The binder covered a largely helical surface of carbonic anhydrase, where valine, alanine, proline and tyrosine side chains lay among polar and charged ones. All structures and outcomes below were computed, and none was tested experimentally.

Target sequence: MEKKQLQHQNETFLKEMREQDPHFFEKLKEGQQPEMFVLACSDSRVSPSVITNMPLGKMFIHRNIANQVNVADESFTASLYYALKHLKVADILILGHTSCGGVRAAAEGNTEDALAPWLASVRESLGGAACEGLGEAASIKNVKTQMERLEKHPVYQQYGQGVSIVGAVFHVESGEIEWMN

Starting sequence of the 94-residue minibinder: PTEEDVAELRAEQRRRSPGASPEAIARAEGSFDKIQDALRGGPPPEAEVRRELIADLLRVAIEMEADMTYIMRMIRGYRAFEAIMRERRKAAAQ

Here is the predicted structure of the unmutated complex.
């Protein structure tokens, strides 16, 4: 996709937003007060605000391959810290999806040197060698494991009092969201 | 350099830790013991144990209200330890 195409689509977006609310970007400029921190997969089919029809400003979002919670992940830990301590979000959503390439690669045991440490972590989320044959149940297992890991995350334990952890799987084949709790 | 870095992080944590709970301090001391033992040639801890090690260390840092610079130093020191354990497991499998 070329830069000019991106620019034209942005101009269309601006026109539509200004027709709905001429002051939308003035309001947005005042700051963000998101209601939710979202951890989702980087998969191109799972953009959290798009698939939940949420406006700009409502979700504070972190994305990584296979929506992993990892205490030693600097980017995730910093994002969680900011969401809880400074933004004071009311809820955290862990959003997985069906047909996840990272989950499948980990379940099949395929290792590429550049991805091997990351996929090993994903495979642990699935139960290690026991994950063979899970199929689409692996996406559900992965989300549930990340919820458990988040509950034990030191940042969550310190700053997450009263903040709910919600798990969900987006079904790419139907567009429906299945809630884990 | 990693063994020396871990010893320095441990010393710094001991200087700062009076603000953390006694339980968090005890867990962090145990975790530093396991990390340093592994670096000195002891058996590498299993993955589940290693994940708990960094969580224990970060809990003390957070209870001390350490700034993000210190927290990131701890995370980076731990990642260096993980890289060494990964390389030793590869070598042992040959």
């Amino acid at each position: 996709m070329e830069k000019k195409q991106l620019q034209h689509q942005n101009e269309t977006f601006l026109k539509e937003m200004r027709e709905q609310d001429p002051h939308f970007f003035e309001k947005l400029k005042e700051g963000q007060q998101p209601e939710m921190f979202v951890l989702a997969c980087s998969d191109s089919r799972v953009s959290p605000s798009v698939i939940t029809n949420m406006p700009l400003g409502k979700m504070f979002i972190h994305r990584n391959i296979a929506n992993q919670v990892n205490v030693a992940d600097e980017s995730f830990t910093a994002s969680l810290y900011y969401a809880l301590k400074h933004l004071k979000v009311a809820d955290i959503l862990i959003l997985g999806h069906t047909s996840c390439g990272g989950v499948r690669a980990a379940a099949e045991g395929n290792t590429e040197d550049a991805l091997a440490p990351w996929l090993a972590s994903v495979r642990e989320s699935l139960g290690g060698a026991a994950c063979e044959g899970l199929g689409e149940a692996a996406s559900i297992k992965n989300v549930k494991t990340q919820m458990e890991r988040l509950e034990k995350h030191p940042v969550y334990q310190q700053y997450g009092q009263g903040v709910s952890i919600v798990g969900a799987v987006f079904h790419v084949e139907s567009g429906e969201i299945e809630w884990m709790n | 350099p990693t063994e020396e870095d871990v010893a320095e992080l441990r010393a710094e944590q001991r200087r700062r830790s009076p603000g953390a709970s006694p339980e968090a301090i005890a867990r962090a001391e145990g975790s530093f013991d396991k990390i340093q033992d592994a670096l000195r040639g002891g058996p590498p801890p299993e993955a589940e144990v290693r994940r708990e090690l960094i969580a224990d260390l970060l809990r003390v840092a957070i209870e001390m209200e350490a700034d993000m610079t210190y927290i990131m130093r701890m995370i980076r020191g731990y990642r260096a330890f993980e890289a060494i354990m990964r390389e030793r497991r590869k070598a042992a499998a040959q």

The binder faced the target with helices 3 and 4 and their connecting loop. Each round edited the current lead, initially the starting design. Residues belong to the binder unless assigned to the target.

## Round 1

Glu8→Arg + Arg16→Leu + Met64→Ser changed two helix 1 residues and a loop residue, none in steady contact with the target. Modelled in the complex, the variant seemed a stronger binder and became the current lead. The new side chains made no lasting contacts either, leaving the gain unexplained.

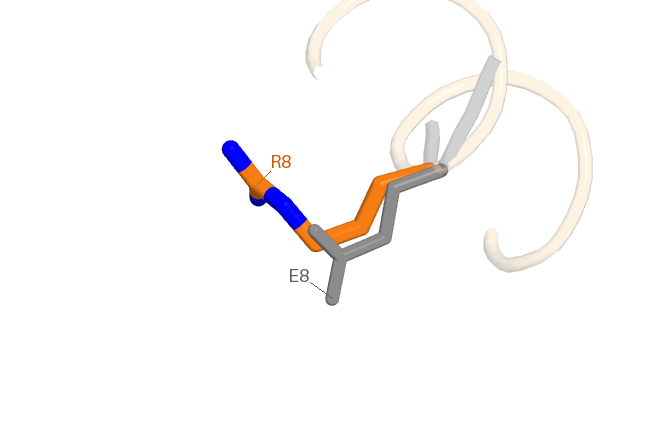
Glu8→Arg, with the old side chain gray and the new orange; target residues, blue in close-ups, are too distant to appear. Each close-up shows one of several predicted models, with close polar atoms joined by dashes; the text counts only contacts that most of the models share.

## Round 2

Arg51→Asn + Ile75→Ala altered a helix 3 arginine salt-bridged to target Glu124 and a helix 4 isoleucine resting against target Ala72, Glu74 and Thr77. The variant was predicted to grip far less firmly than the current lead and was dropped. It could not be placed reliably; alanine may have left a gap in the packing, although neither edit was isolated.

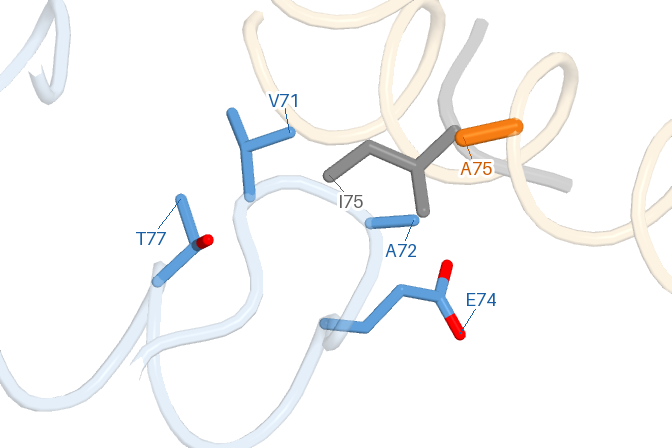
Ile75→Ala beside target Val71, Ala72, Glu74 and Thr77.

## Round 3

Pro44→Gln + Ala61→Lys replaced loop residues without stable target contacts. The pair brought a large predicted improvement and was carried forward. Neither new residue engaged the target, but Leu57 now met target Val71 and Ala72, and Leu58 reached target Lys152. Arg51 lost both its salt bridge and its proximity to the like-charged target Arg149, and Arg59 lost its hydrogen bond to target Gln157. The altered loops may have reseated helix 3.

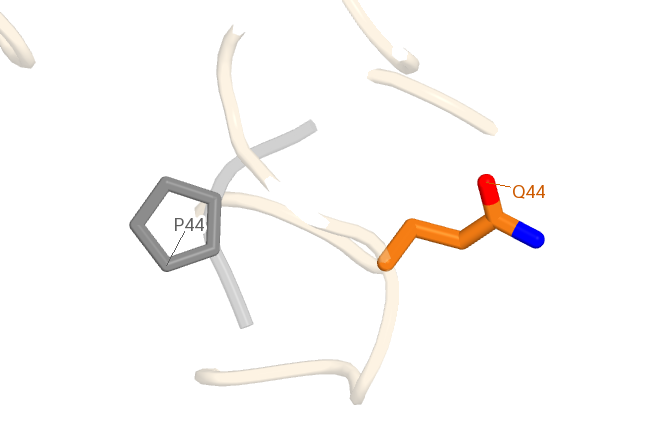
Pro44→Gln, with the earlier binder superimposed on the variant's pose and no target residue nearby.

## Round 4

Val60→Arg + Ile75→Tyr changed a loop valine touching target Pro154 and the isoleucine over target Ala72, Glu74 and Thr77. Predicted binding was far worse than that of the current lead, which stood. No dependable pose emerged, and either larger side chain could have crowded the interface.

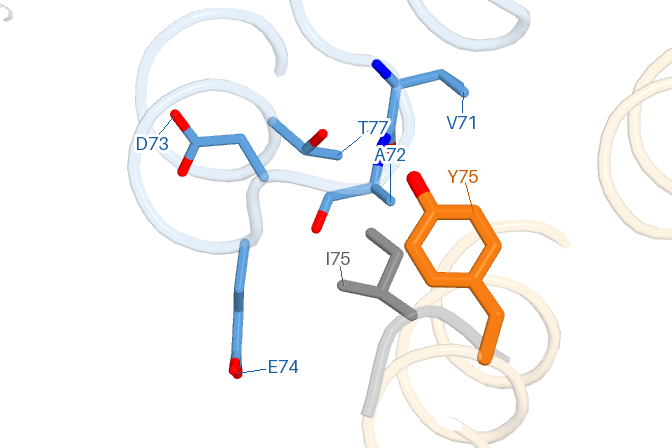
Ile75→Tyr, overlaid on the earlier pose, near target Ala72, Glu74 and Thr77.

## Round 5

Leu58→Met + Tyr78→Phe exchanged a leucine against target Val71 and Lys152 and a tyrosine against target Ala72. The variant showed a loss of computed affinity and was set aside. Both replacements kept those partners, but Val60 left target Pro154 and Arg86 left target Pro117, suggesting that even conservative edits could shift the fit elsewhere.

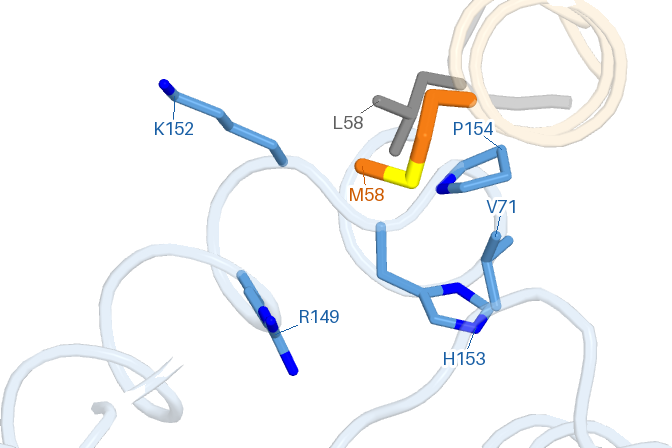
Leu58→Met beside target Val71, Lys152 and Pro154.

## Round 6

Ile62→Leu + Arg86→His altered a loop isoleucine nestled among target Pro154, Val155, Gln158 and Tyr159, and a helix 4 arginine salt-bridged to target Asp113. The prediction suggested essentially unchanged binding, and the current lead stayed. Leu62 lost only target Tyr159, His86 hydrogen-bonded to target Asp113, and Ile71 replaced Val60 against target Pro154. Preserving aliphatic packing and a polar link apparently sufficed.

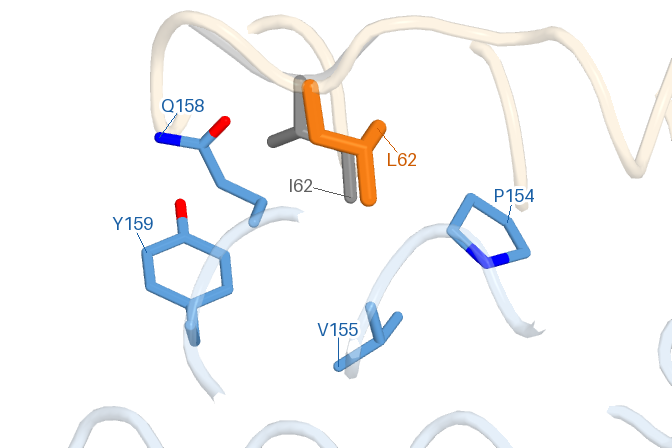
Ile62→Leu among target Pro154, Val155, Gln158 and Tyr159.

## Round 7

Glu65→Gly + Arg79→Val replaced a glutamate paired with target Lys85 and an arginine grazing target Ala72 and Glu74. The modelled variant appeared a much weaker binder and was discarded. Its placement was uncertain. Removing the salt bridge may have mattered, and both new residues generally suit helices less well.

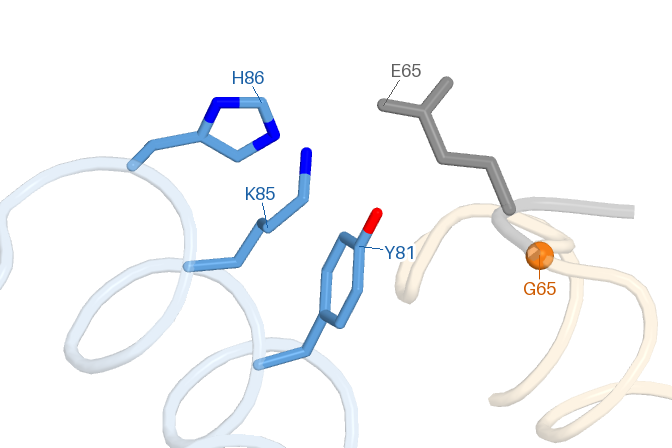
Glu65→Gly, overlaid on the earlier pose, near target Tyr81, Lys85 and His86.

## Round 8

Leu58→Asp + Ile75→Val changed the leucine beside target Val71 and Lys152 and the isoleucine beside target Ala72, Glu74 and Thr77. The expected grip was far looser, so the current lead remained. No trustworthy complex was obtained. Burying a charge against valine was plausibly costly, and shortening residue 75 may have added to that cost.

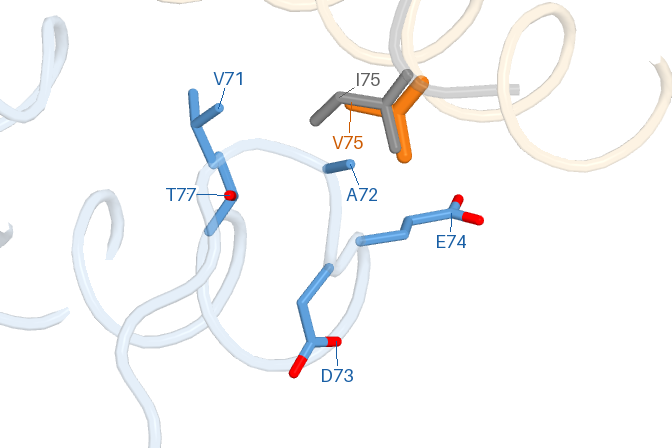
Ile75→Val beside target Ala72, Glu74 and Thr77.

## Round 9

Ile75→Leu + Arg86→Leu altered the same isoleucine and the arginine contacting target Asp113 and Pro117. Together they were a major predicted setback and were not kept. Leu75 retained the isoleucine's partners, but Leu86 disengaged, and Met72 lost target Thr77 and Ala78. Unlike histidine, a leucine side chain cannot hydrogen-bond to aspartate, though altered branching at position 75 may also have contributed.

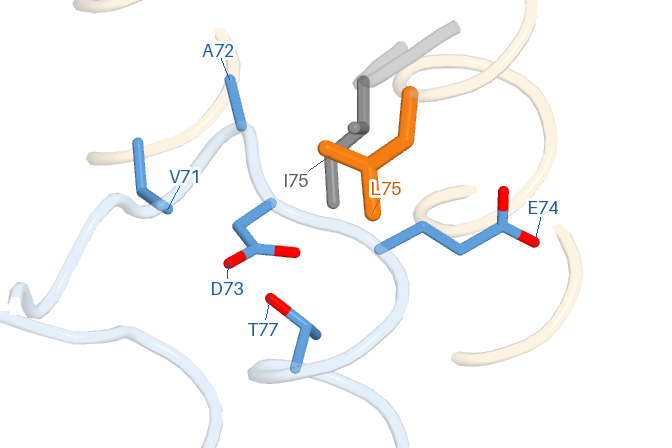
Ile75→Leu beside target Ala72, Glu74 and Thr77.

## Round 10

Glu65→Gln + Arg76→Tyr replaced the salt-bridge partners of target Lys85 and Glu74, respectively. Computed binding fell far below that of the current lead, which was retained. The pose was unresolved, but neutral side chains could not reproduce either charge pair, a likely cause.

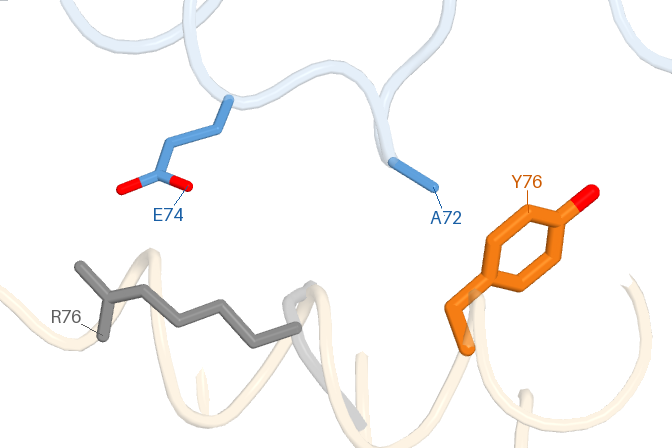
Arg76→Tyr, overlaid on the earlier pose, near target Ala72 and Glu74.

## Round 11

Ile62→Tyr + Arg76→Ala changed the isoleucine in the patch around target Pro154 and the arginine paired with target Glu74. The variant lost predicted affinity and was dropped. Tyr62 reached target Thr77 and Tyr81 but no longer packed against target Gln158 or Tyr159. Ala76 only brushed target Glu74, and Glu65 also lost its salt bridge. The new packing apparently did not offset these losses.

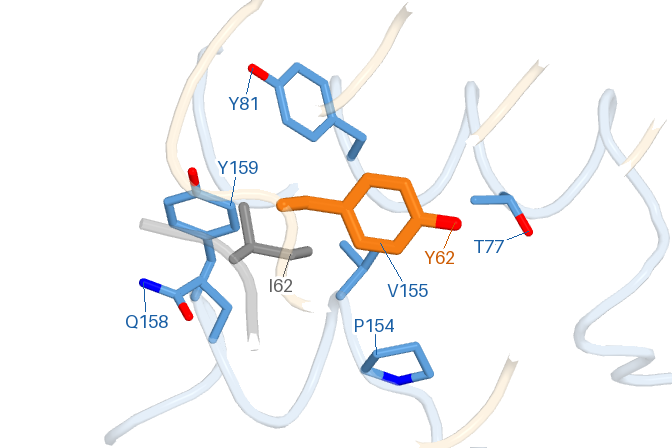
Ile62→Tyr among target Thr77, Tyr81, Pro154 and Val155.

## Round 12

Ile75→Phe + Arg79→Val replaced the isoleucine on target Ala72, Glu74 and Thr77 and the arginine skimming that patch. Modelling suggested much poorer binding, and neither edit was kept. No reliable pose resulted. The ring may have been too bulky, although Val79 had also featured in the loss of round 7.

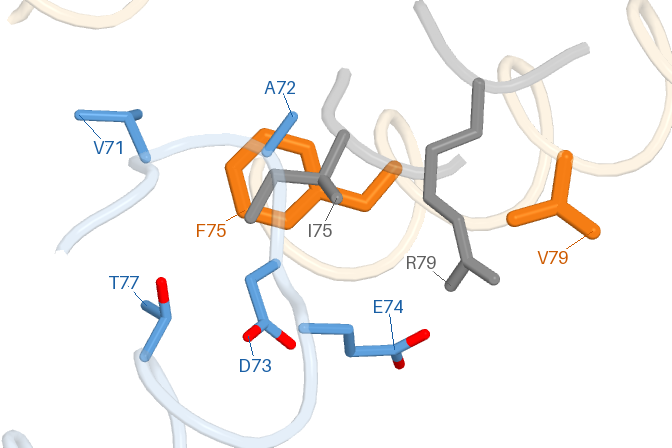
Ile75→Phe + Arg79→Val near target Ala72, Glu74 and Thr77.

## Round 13

Ile62→Trp + Arg79→Lys altered the isoleucine beside target Pro154 and Val155 and the arginine lightly touching target Ala72 and Glu74. In the model, this seemed a far weaker binder, and the current lead stood. The binding geometry was uncertain. Tryptophan's bulk was a likelier cause than the charge-preserving lysine, but the two were not separated.

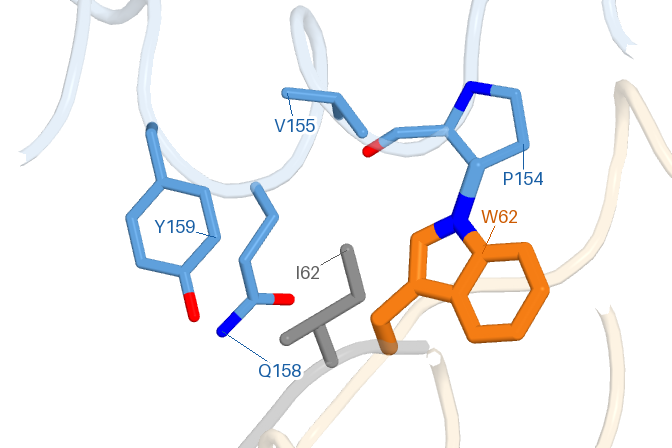
Ile62→Trp among target Pro154, Val155, Gln158 and Tyr159.

## Round 14

Ile71→Phe + Arg73→Ile changed two helix 4 residues lacking steady target contacts. The resulting binder was predicted to grip more firmly and became the current lead. Phe71 lay against target Val71, Thr77, His153, Pro154 and Val155, while Ile73 stayed uninvolved and Leu58 lost target Lys152. The ring may have helped by bridging two stretches of the target, though it was never tested alone.

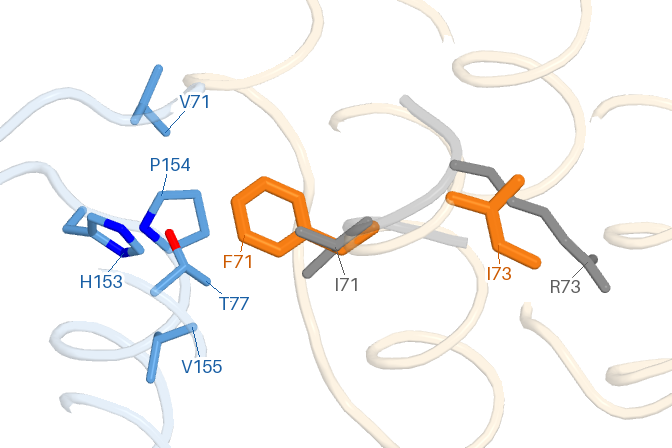
Ile71→Phe + Arg73→Ile with target Val71, Thr77, His153, Pro154 and Val155.

## Round 15

Leu58→Pro + Ile62→Phe replaced the leucine on target Val71 and the isoleucine in the target Pro154 patch. The pair was a severe setback for modelled binding and was discarded. Both positions kept their partners, but Ile54 left target Val71 and Arg86 lost its salt bridge. Proline may have distorted helix 3, and the ring may have fitted poorly.

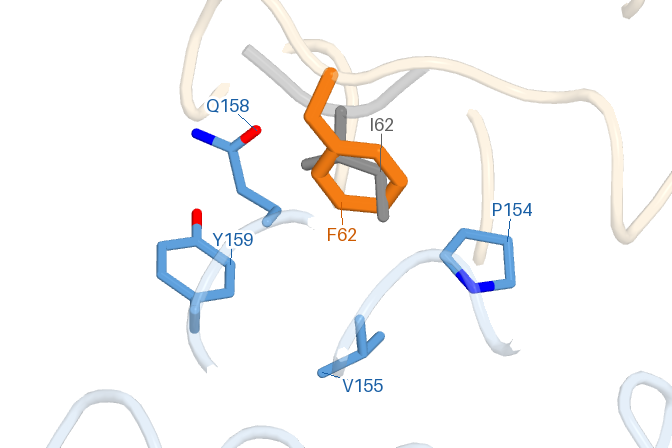
Ile62→Phe among target Pro154, Val155, Gln158 and Tyr159.

## Round 16

Ile62→Tyr + Arg86→Ala altered that same isoleucine and the arginine on target Asp113 and Pro117. Expected binding was far worse than that of the current lead, which remained. Tyr62 touched only target Pro154, Ala86 made no lasting contact, and Lys90 lost its own salt bridge to target Asp113. Two separate anchors had probably weakened together.

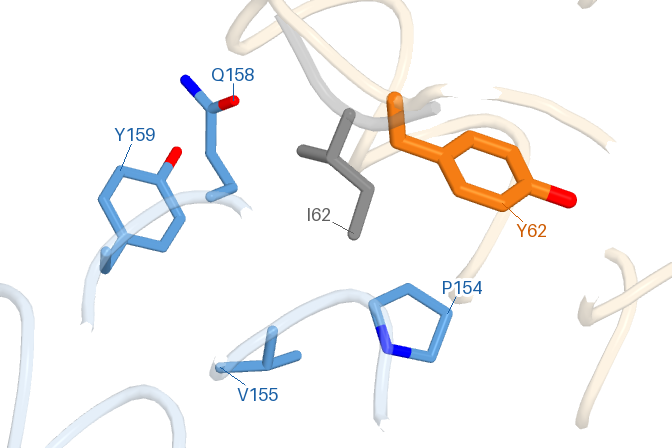
Ile62→Tyr among target Pro154, Val155, Gln158 and Tyr159.

## Round 17

Ile62→His + Met68→Phe changed the isoleucine by target Pro154 and a methionine against target Tyr81 and Val155. The variant showed a large loss of predicted affinity and was dropped. It had no well-defined pose; rigid rings may have fitted poorly where nonaromatic chains had packed.

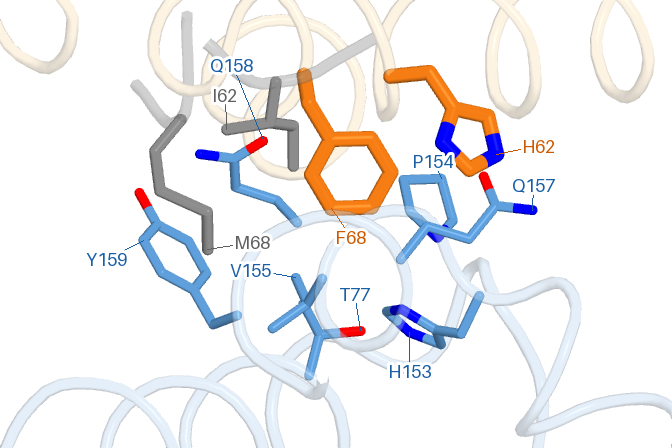
Ile62→His + Met68→Phe, overlaid on the earlier pose, near target Thr77, Pro154, Val155 and Tyr159.

## Round 18

Asp37→His + Glu87→Gln replaced acidic residues in helices 2 and 4, neither steadily touching the target. The computation suggested about the same binding, and the edits were not adopted. Both replacements also stayed clear of the target, consistent with a neutral result.

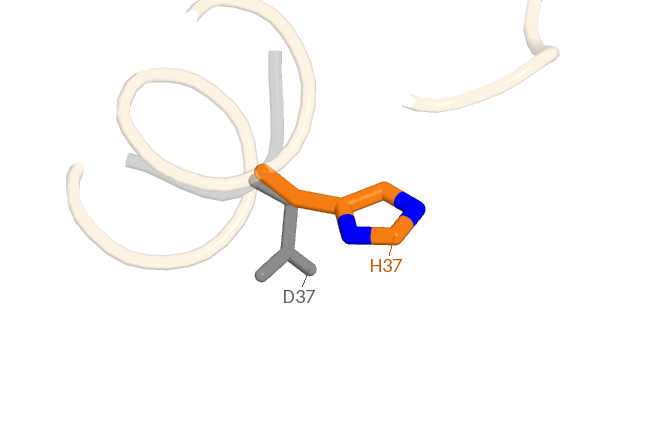
Asp37→His, with no target residue close enough to show.

## What the predictions favor

The best design came from round 14 and was predicted to bind far better than the start. It carried Glu8→Arg + Arg16→Leu + Pro44→Gln + Ala61→Lys + Met64→Ser + Ile71→Phe + Arg73→Ile.

Final sequence: PTEEDVARLRAEQRRLSPGASPEAIARAEGSFDKIQDALRGGPQPEAEVRRELIADLLRVKIESEADMTYFMIMIRGYRAFEAIMRERRKAAAQ

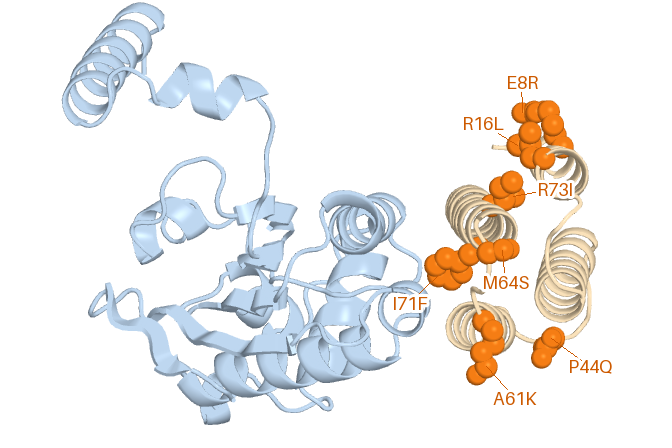
The final complex, with the target pale blue, the binder pale orange and side chains differing from the start as orange spheres.

The predictions favored a hydrophobic center flanked by complementary charges. Ile54, Leu57 and Leu58 covered target Val71, while Met72, Ile75 and Tyr78 lined the target stretch from Ala72 to Ala78. Ile62 and Met68 met the patch around target Val155, and an aromatic ring at position 71 linked these regions. Around them, Glu65 paired with target Lys85, Arg76 with target Glu74, and Arg86 and Lys90 with target Asp113.

Because edits always came in groups, individual preferences remained inferences. The models favored leucine at position 58, isoleucine at 75, isoleucine or leucine at 62, an acid at 65, a base at 76 and a hydrogen-bond donor at 86. They argued against rings at 62, proline or aspartate at 58, every replacement tried at 75, and removing the polar links around the hydrophobic center.